Researcher: The target is an archaeal protein containing an AbrB/MazE/SpoVT family DNA-binding domain. Where does our nanobody sit on it?

Modeller: On a patch of strands, with adjoining loops and part of a helix. Every complex here is a computer model, and every outcome a prediction drawn from it.

Researcher: The target sequence is: MYFVERIQAQGPRQRKIAVPKKFWNEFPIGSYVKISLINEPDLFFVDRVQAQGKLQRRIPVPHKFWGEFPIGTFLKIEIMRRAP

The starting nanobody, numbered sequentially rather than by an antibody scheme, is: QVQLQESGGGLVQAGGSLTLSCAVSGLKYKASAMGWFRQAPGKEREFVAAINFRDGSTYYTDSVKGRFTISRDNAKNTVFLQMNSLKPEDTAVYYCAAAPGLDVFPLDSEKLYNYWGQGTQVTVSS

Predicted starting complex, target first:
């Protein structure tokens, strides 16, 4: 199971990938996800699905990876390990 | 074309030793981690051992701790599995796997690894 989304700014010091509500059942909070460039599948990082209040879920983009993943980049987000 | 080449499998008596090796070629980027998984007949493939190429840390499934040692060639995308005190329960096809990504956790997850070898048979007779 995967979805495609782009990186968005979250203020001047953070970047995120939103998890669309239609995928929330397949991407529970706390799940590990593999995040890769669409055209470079070997360029990936791993993170966890986080709550952002009650109305949003996100995946953070760590600052150390911003060079490889500019704002507006489309990514493949694949479930890696589903949270219990 | 990315290729992984396992070698070193074979038949060995219980209590014996084998060394498996695996080299990966054709990667655009150096591997960030490599690992070994195994599949016994009629069972699901299971994690055995992995090494993080960035910091040298190693991880093992509980049943092989103290008997198996994973190591790497520092200059190459090559990994070794030294298997000592072999038991019949270690009989399986052993698969090498490579993870080229920026992150290397969780090392025991098959989905971390983009590339897999064809496997090498290890048979431990009693």

Each variant is compared with the reference, the best design so far. What about threonine in place of Pro106 and lysine in place of Asn114, both in CDR3?

Modeller: Pro106 rests on target Met80 and Arg81, while Asn114 hydrogen-bonds to target Lys34, Asp42 and the Pro41 backbone. The variant ranks far worse, with no reliable pose. Lysine may be repelled by target Lys34, though either change could be responsible.

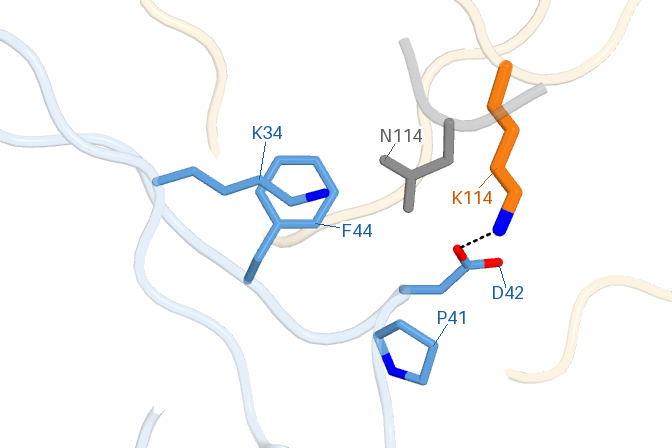
Lysine (orange) in place of Asn114 (gray), with target Lys34, Pro41 and Asp42 in blue. In every panel, a dashed line is a polar contact in that particular model; the text goes by what most predictions agree on, which may be fewer bonds.

Researcher: Tyrosines in place of Gly101 and Leu102?

Modeller: In CDR3, Gly101 skims target Asp42 and Phe44. Leu102 nestles among target Leu43, Phe44, Glu68, Phe65 and Phe69, and its backbone hydrogen-bonds to that of Phe44. The calculation strongly disfavors the pair and cannot place the binder confidently. Two large rings may crowd this hydrophobic patch.

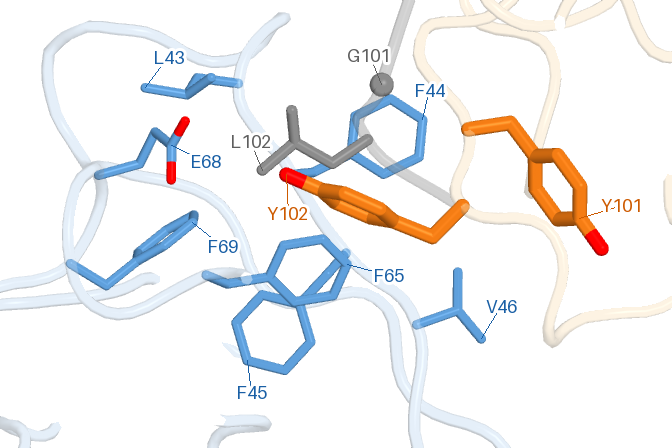
Tyrosines in place of Gly101 and Leu102, overlaid on the reference pose, near target Phe44, Phe65 and Phe69.

Researcher: Asparagine in place of Asp103, with arginine in place of Asn114?

Modeller: Asp103 touches target Phe45, Val46 and Phe65 and bonds to the Val46 backbone; Asn114 links target Lys34 and Asp42. This ranks much worse. No dependable complex emerges, perhaps because arginine is too long for that link.

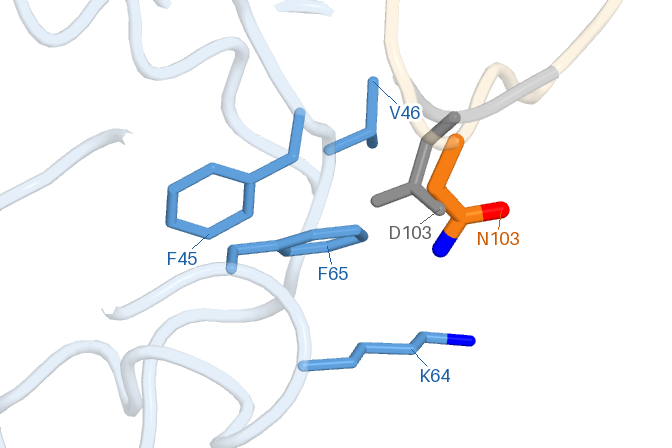
Asparagine in place of Asp103, near target Phe45, Val46 and Phe65.

Researcher: Glutamate in place of Tyr29, serine in place of Asp103 and valine in place of Asn114?

Modeller: Tyr29, in CDR1, grazes target Glu40 and Asp42; the other two make the hydrogen bonds just described. The variant is heavily disfavored, its placement uncertain. Glutamate may repel those acids, and valine's side chain cannot hydrogen-bond.

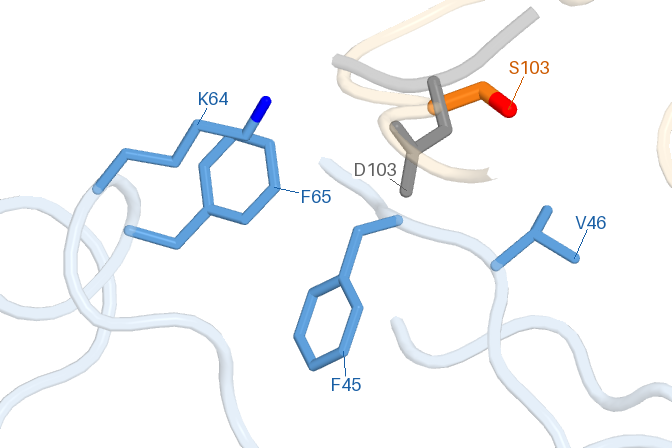
Serine in place of Asp103, near target Phe45, Val46 and Phe65.

Researcher: Histidine in place of Gly101 and isoleucine in place of Leu112?

Modeller: Gly101 makes little contact, while Leu112 lies against target Phe44 and Met80. The pair ranks far worse and yields no trustworthy structure. Histidine's bulk or isoleucine's branching near the backbone could spoil the fit.

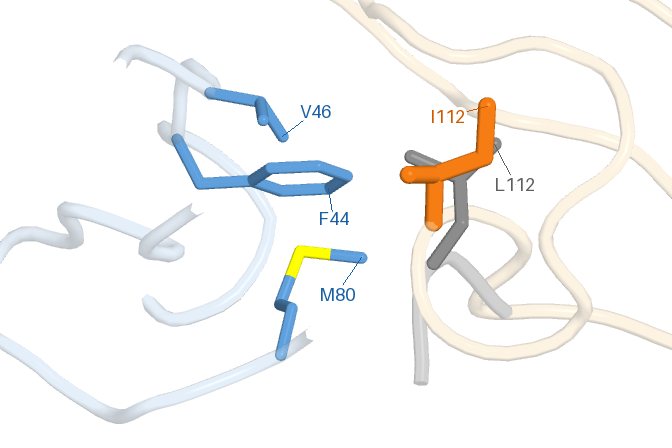
Isoleucine in place of Leu112, beside target Phe44 and Met80.

Researcher: Aspartate in place of Pro106 and tyrosine in place of Asn114?

Modeller: The proline meets target Met80 and Arg81, the asparagine target Lys34 and Asp42. The calculation strongly disfavors this, leaving the pose unresolved. A charge may suit methionine poorly, and tyrosine may be oversized for the polar site.

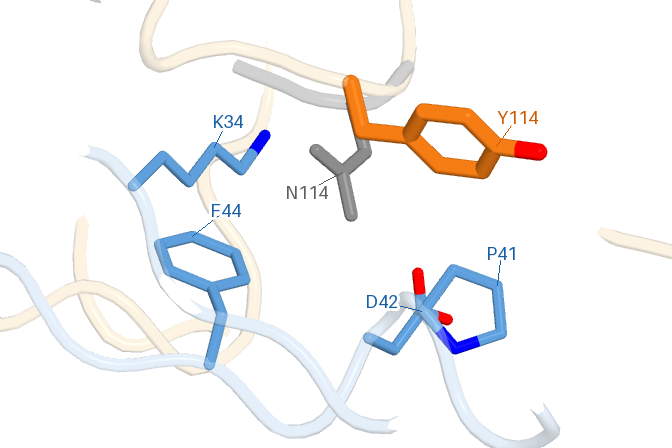
Tyrosine in place of Asn114, overlaid on the reference pose, near target Lys34 and Asp42.

Researcher: Arginine in place of Lys111 and asparagine in place of Tyr115?

Modeller: Lys111 contacts target Lys34, Ile79 and Met80; Tyr115 leans on target Asp42 and hydrogen-bonds to it. This ranks worse. Arginine preserves lysine's contacts, but Asn115 hardly reaches the target. Among other shifts, binder Asp103 gains a salt bridge to target Lys64 and loses its bond to Val46. The lost hydrogen bonds plausibly outweigh the gains.

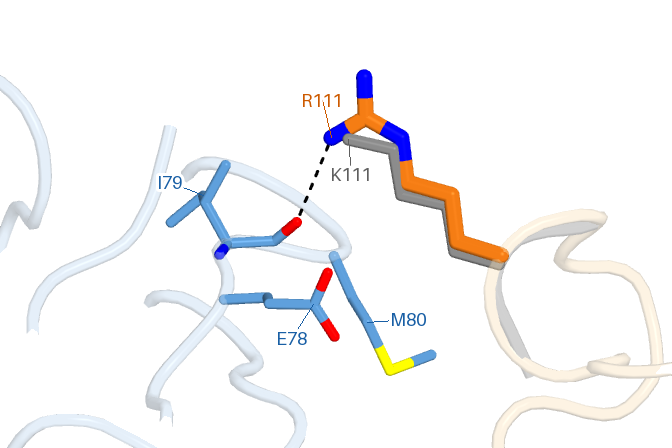
Arginine in place of Lys111, beside target Ile79 and Met80.

Researcher: Histidine in place of Asp103, leucine in place of Pro106 and aspartate in place of Ser109?

Modeller: Asp103 bonds to target Val46; Pro106 sits on target Met80 and Arg81, which Ser109 only brushes. The variant ranks better and becomes the reference. His103 pairs backbone to backbone with target Val46, Leu106 additionally reaches target Tyr32, and Asp109 lies against target Met80. Broader packing may help, but no single change can be credited.

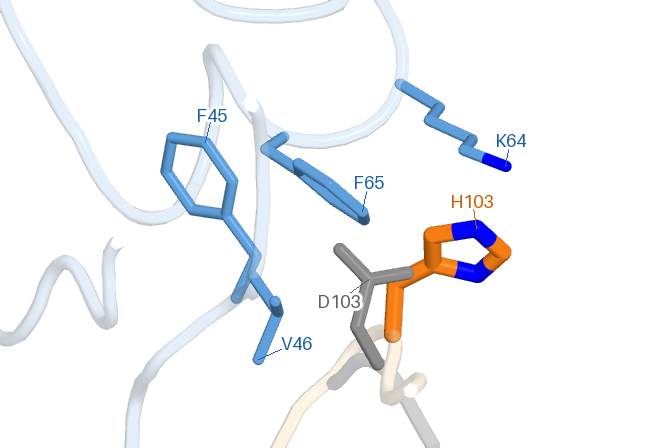
Histidine in place of Asp103, near target Val46 and Phe65.

Researcher: Tyrosine in place of Ala99 and glutamine in place of Leu112?

Modeller: Ala99, in CDR3, just reaches target Phe44; Leu112 covers that ring and target Met80. The pair ranks much worse, without a credible pose. Crowding and added polarity around the ring are both possible causes.

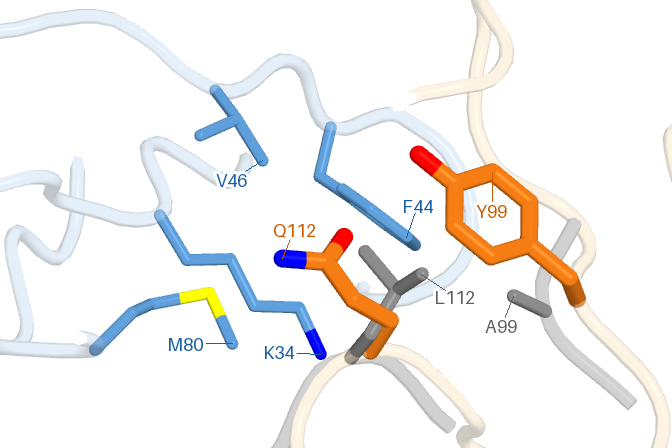
Tyrosine in place of Ala99 and glutamine in place of Leu112, near target Phe44 and Met80.

Researcher: Valine in place of Ala99 and aspartate in place of Lys111?

Modeller: Ala99 borders target Phe44; Lys111 touches target Met80 and bonds through its backbone to target Lys34. This is strongly disfavored, and its contacts are unreliable. Aspartate may lack the reach to cover the methionine, or valine may not fit.

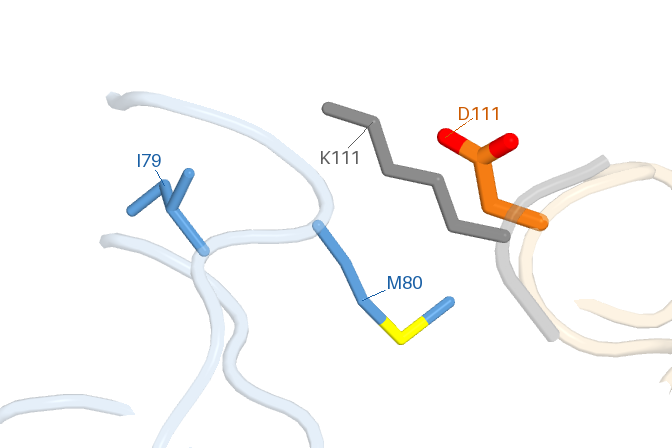
Aspartate in place of Lys111, near target Ile79 and Met80.

Researcher: Methionine in place of Leu27 and asparagine in place of His103?

Modeller: Leu27, in CDR1, scarcely meets target Asp42; His103 contacts target Val46 and Phe65. The calculation favors this variant, so both changes carry forward. Met27 has no persistent contact, while Asn103 touches target Phe45 and Phe65 and bonds to the Val46 backbone. Binder Leu102 also regains its packing against target Phe44. The compact amide may fit better, which suggests that Arg114 was the liability in the earlier asparagine variant.

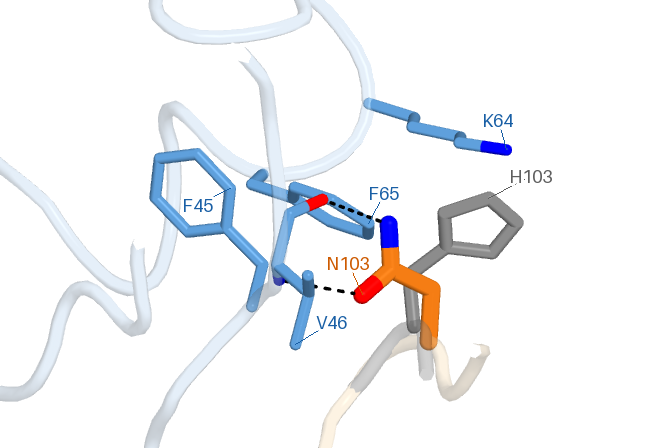
Asparagine in place of His103, beside target Phe45, Val46 and Phe65.

Researcher: Glutamate in place of Leu106, alone?

Modeller: Leu106 spans target Tyr32, Met80 and Arg81. The change ranks far worse. Glutamate hydrogen-bonds to the tyrosine and forms a salt bridge with the arginine, but leaves the methionine, and binder Asp109 loses its own bridge to that arginine. Hydrophobic cover seems worth more here than another competing acid.

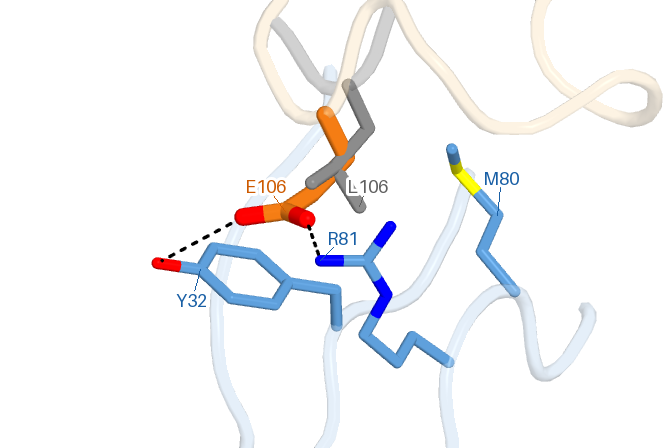
Glutamate in place of Leu106, among target Tyr32, Met80 and Arg81.

Researcher: Proline in place of Gly101?

Modeller: The glycine only grazes target Asp42 and Phe44. Proline ranks better, giving a new reference. Both it and binder Ala99 now press against target Phe44, although a few contacts elsewhere disappear. Its small ring probably adds packing and stiffens the loop, without the bulk of tyrosine or histidine.

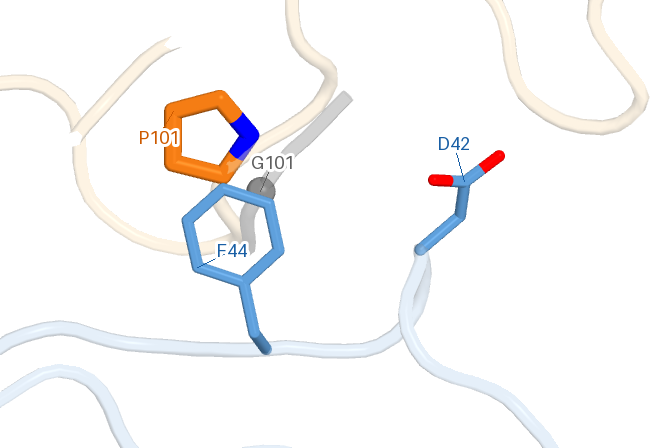
Proline in place of Gly101, beside target Asp42 and Phe44.

Researcher: Asparagine in place of Lys111 and aspartate in place of Asn114?

Modeller: Both original residues bond to target Lys34; Lys111 also meets target Met80, and Asn114 target Asp42. The calculation heavily disfavors the pair and finds no convincing arrangement. Aspartate lacks the amide's hydrogen-bond donor and may repel the target's acid.

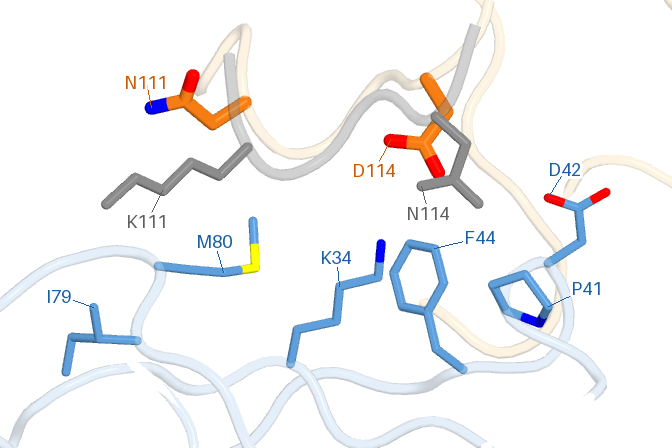
Asparagine in place of Lys111 and aspartate in place of Asn114, near target Lys34, Asp42 and Met80.

Researcher: Arginine in place of Asn103?

Modeller: Asn103 touches target Phe45 and Phe65 and bonds to the Val46 backbone. Arginine ranks much worse. It gains a salt bridge to target Asp47 but gives up Phe45 and the backbone bond, while binder Ala99, Pro100 and Leu112 each lose packing. The long side chain may unseat the loop.

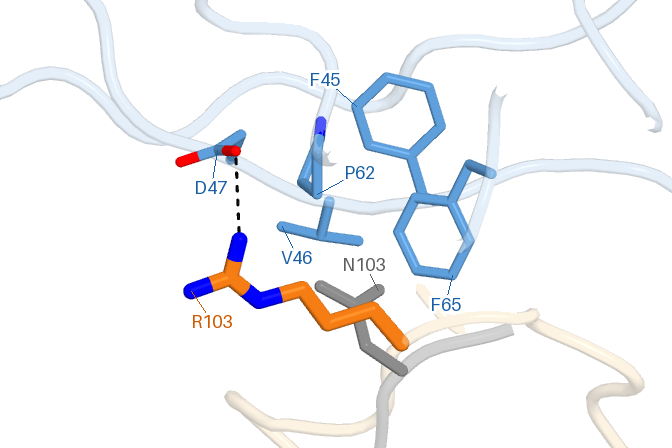
Arginine in place of Asn103, near target Val46, Asp47 and Phe65.

Researcher: Tryptophan in place of Leu106 and aspartate in place of Asn114?

Modeller: Leu106 covers target Tyr32 and Met80; Asn114 joins target Lys34 and Asp42. This is strongly disfavored, with no dependable pose. Charge repulsion is again plausible, as is tryptophan's size.

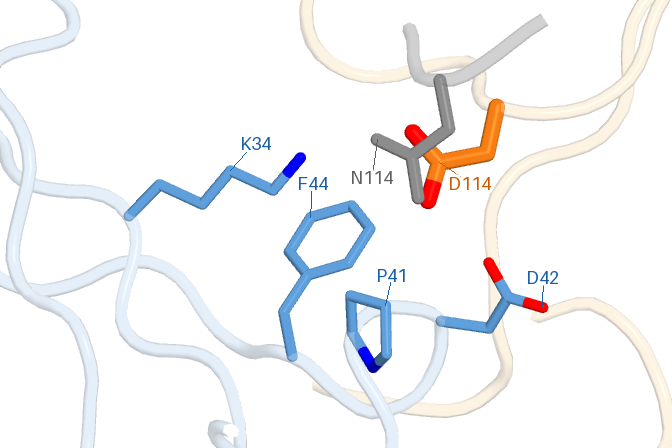
Aspartate in place of Asn114, near target Lys34 and Asp42.

Researcher: Lysine in place of Tyr29 and tyrosine in place of Ala99?

Modeller: Tyr29 now rests on target Glu40, Asp42 and Leu43, and Ala99 on target Phe44. The variant ranks far worse and cannot be positioned reliably. Lysine might complement the acids, but lost aromatic packing or crowding at position 99 could dominate.

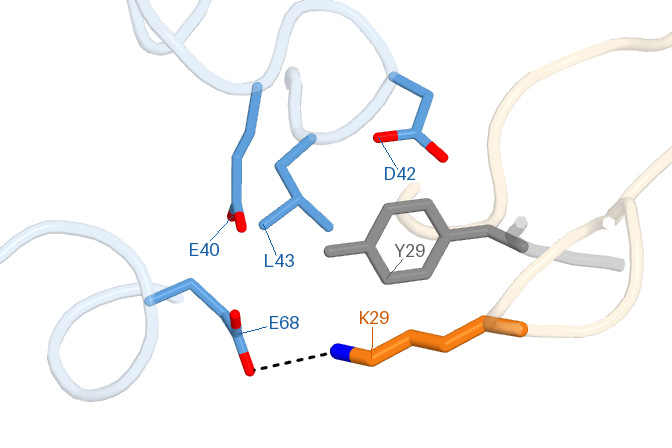
Lysine in place of Tyr29, near target Glu40, Asp42 and Leu43.

Researcher: Threonine in place of Leu102?

Modeller: Leu102 sits among target Leu43, Phe44, Phe65 and Phe69. This change alone is heavily disfavored by the calculation, leaving the pose in doubt. Threonine is probably too short and polar for that cluster.

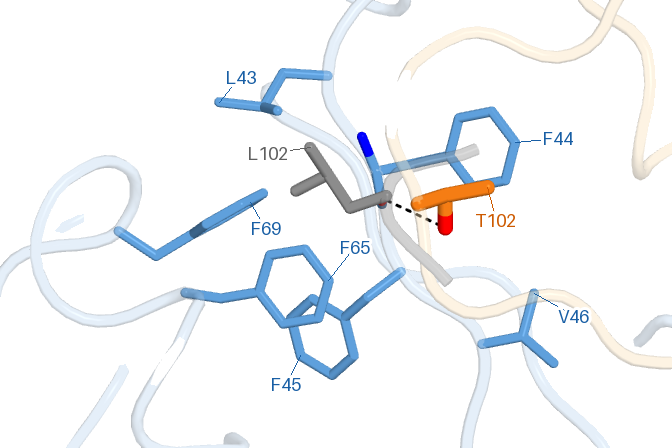
Threonine in place of Leu102, near target Leu43, Phe44, Phe65 and Phe69.

Researcher: Valine in place of Leu102, tyrosine in place of Asn103 and leucine in place of Asp109?

Modeller: Leu102 occupies that cluster, Asn103 bonds to target Val46, and Asp109 forms a salt bridge with target Arg81. Together the changes rank much worse, with no credible complex. Valine may underfill its site, tyrosine may crowd the loop, and leucine cannot form the bridge.

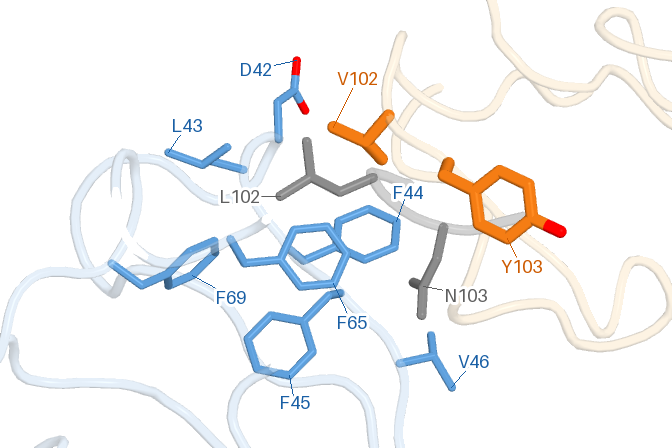
Valine in place of Leu102 and tyrosine in place of Asn103, near target Phe44, Val46 and Phe65.

Researcher: Which design ranks best overall?

Modeller: The one carrying Met27, Pro101, Asn103, Leu106 and Asp109. It ranks far better than the start, and its interface is confidently predicted. Its sequence is: QVQLQESGGGLVQAGGSLTLSCAVSGMKYKASAMGWFRQAPGKEREFVAAINFRDGSTYYTDSVKGRFTISRDNAKNTVFLQMNSLKPEDTAVYYCAAAPPLNVFLLDDEKLYNYWGQGTQVTVSS

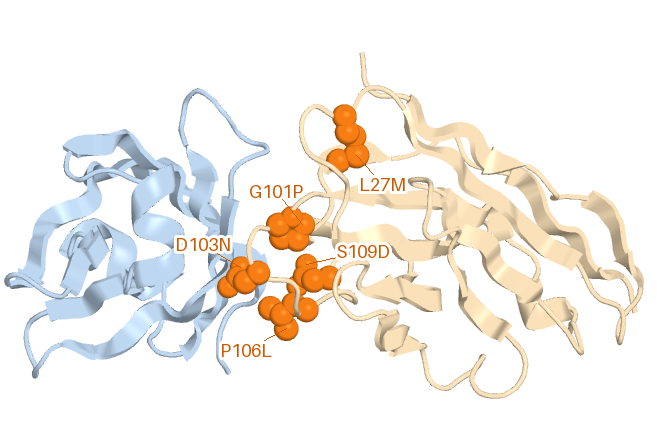
The final complex, with the target pale blue, the binder pale orange and the changed side chains as orange spheres.

Researcher: What does this target want from a binder?

Modeller: The predictions favor a CDR3 fitted closely around target Phe44, using compact Ala99, Pro100 and Pro101 and leucines at 102 and 112. They favor a modest hydrogen-bonding residue at 103, facing the target's Val46 backbone, and leucine at 106 over target Tyr32 and Met80.

Around that core, the favored design pairs binder Lys28 with target Glu40, binder Asp108 and Asp109 with target Arg81, and binder Tyr29, Asn114 and Tyr115 with target Asp42. Every variant replacing Asn114 ranks far worse, though none changes it alone.

Single changes argue most clearly against threonine at 102, arginine at 103 and glutamate at 106; combined changes also caution against bulky rings at 99 and 101. In these predictions, a new salt bridge does not make up for lost packing and hydrogen bonds.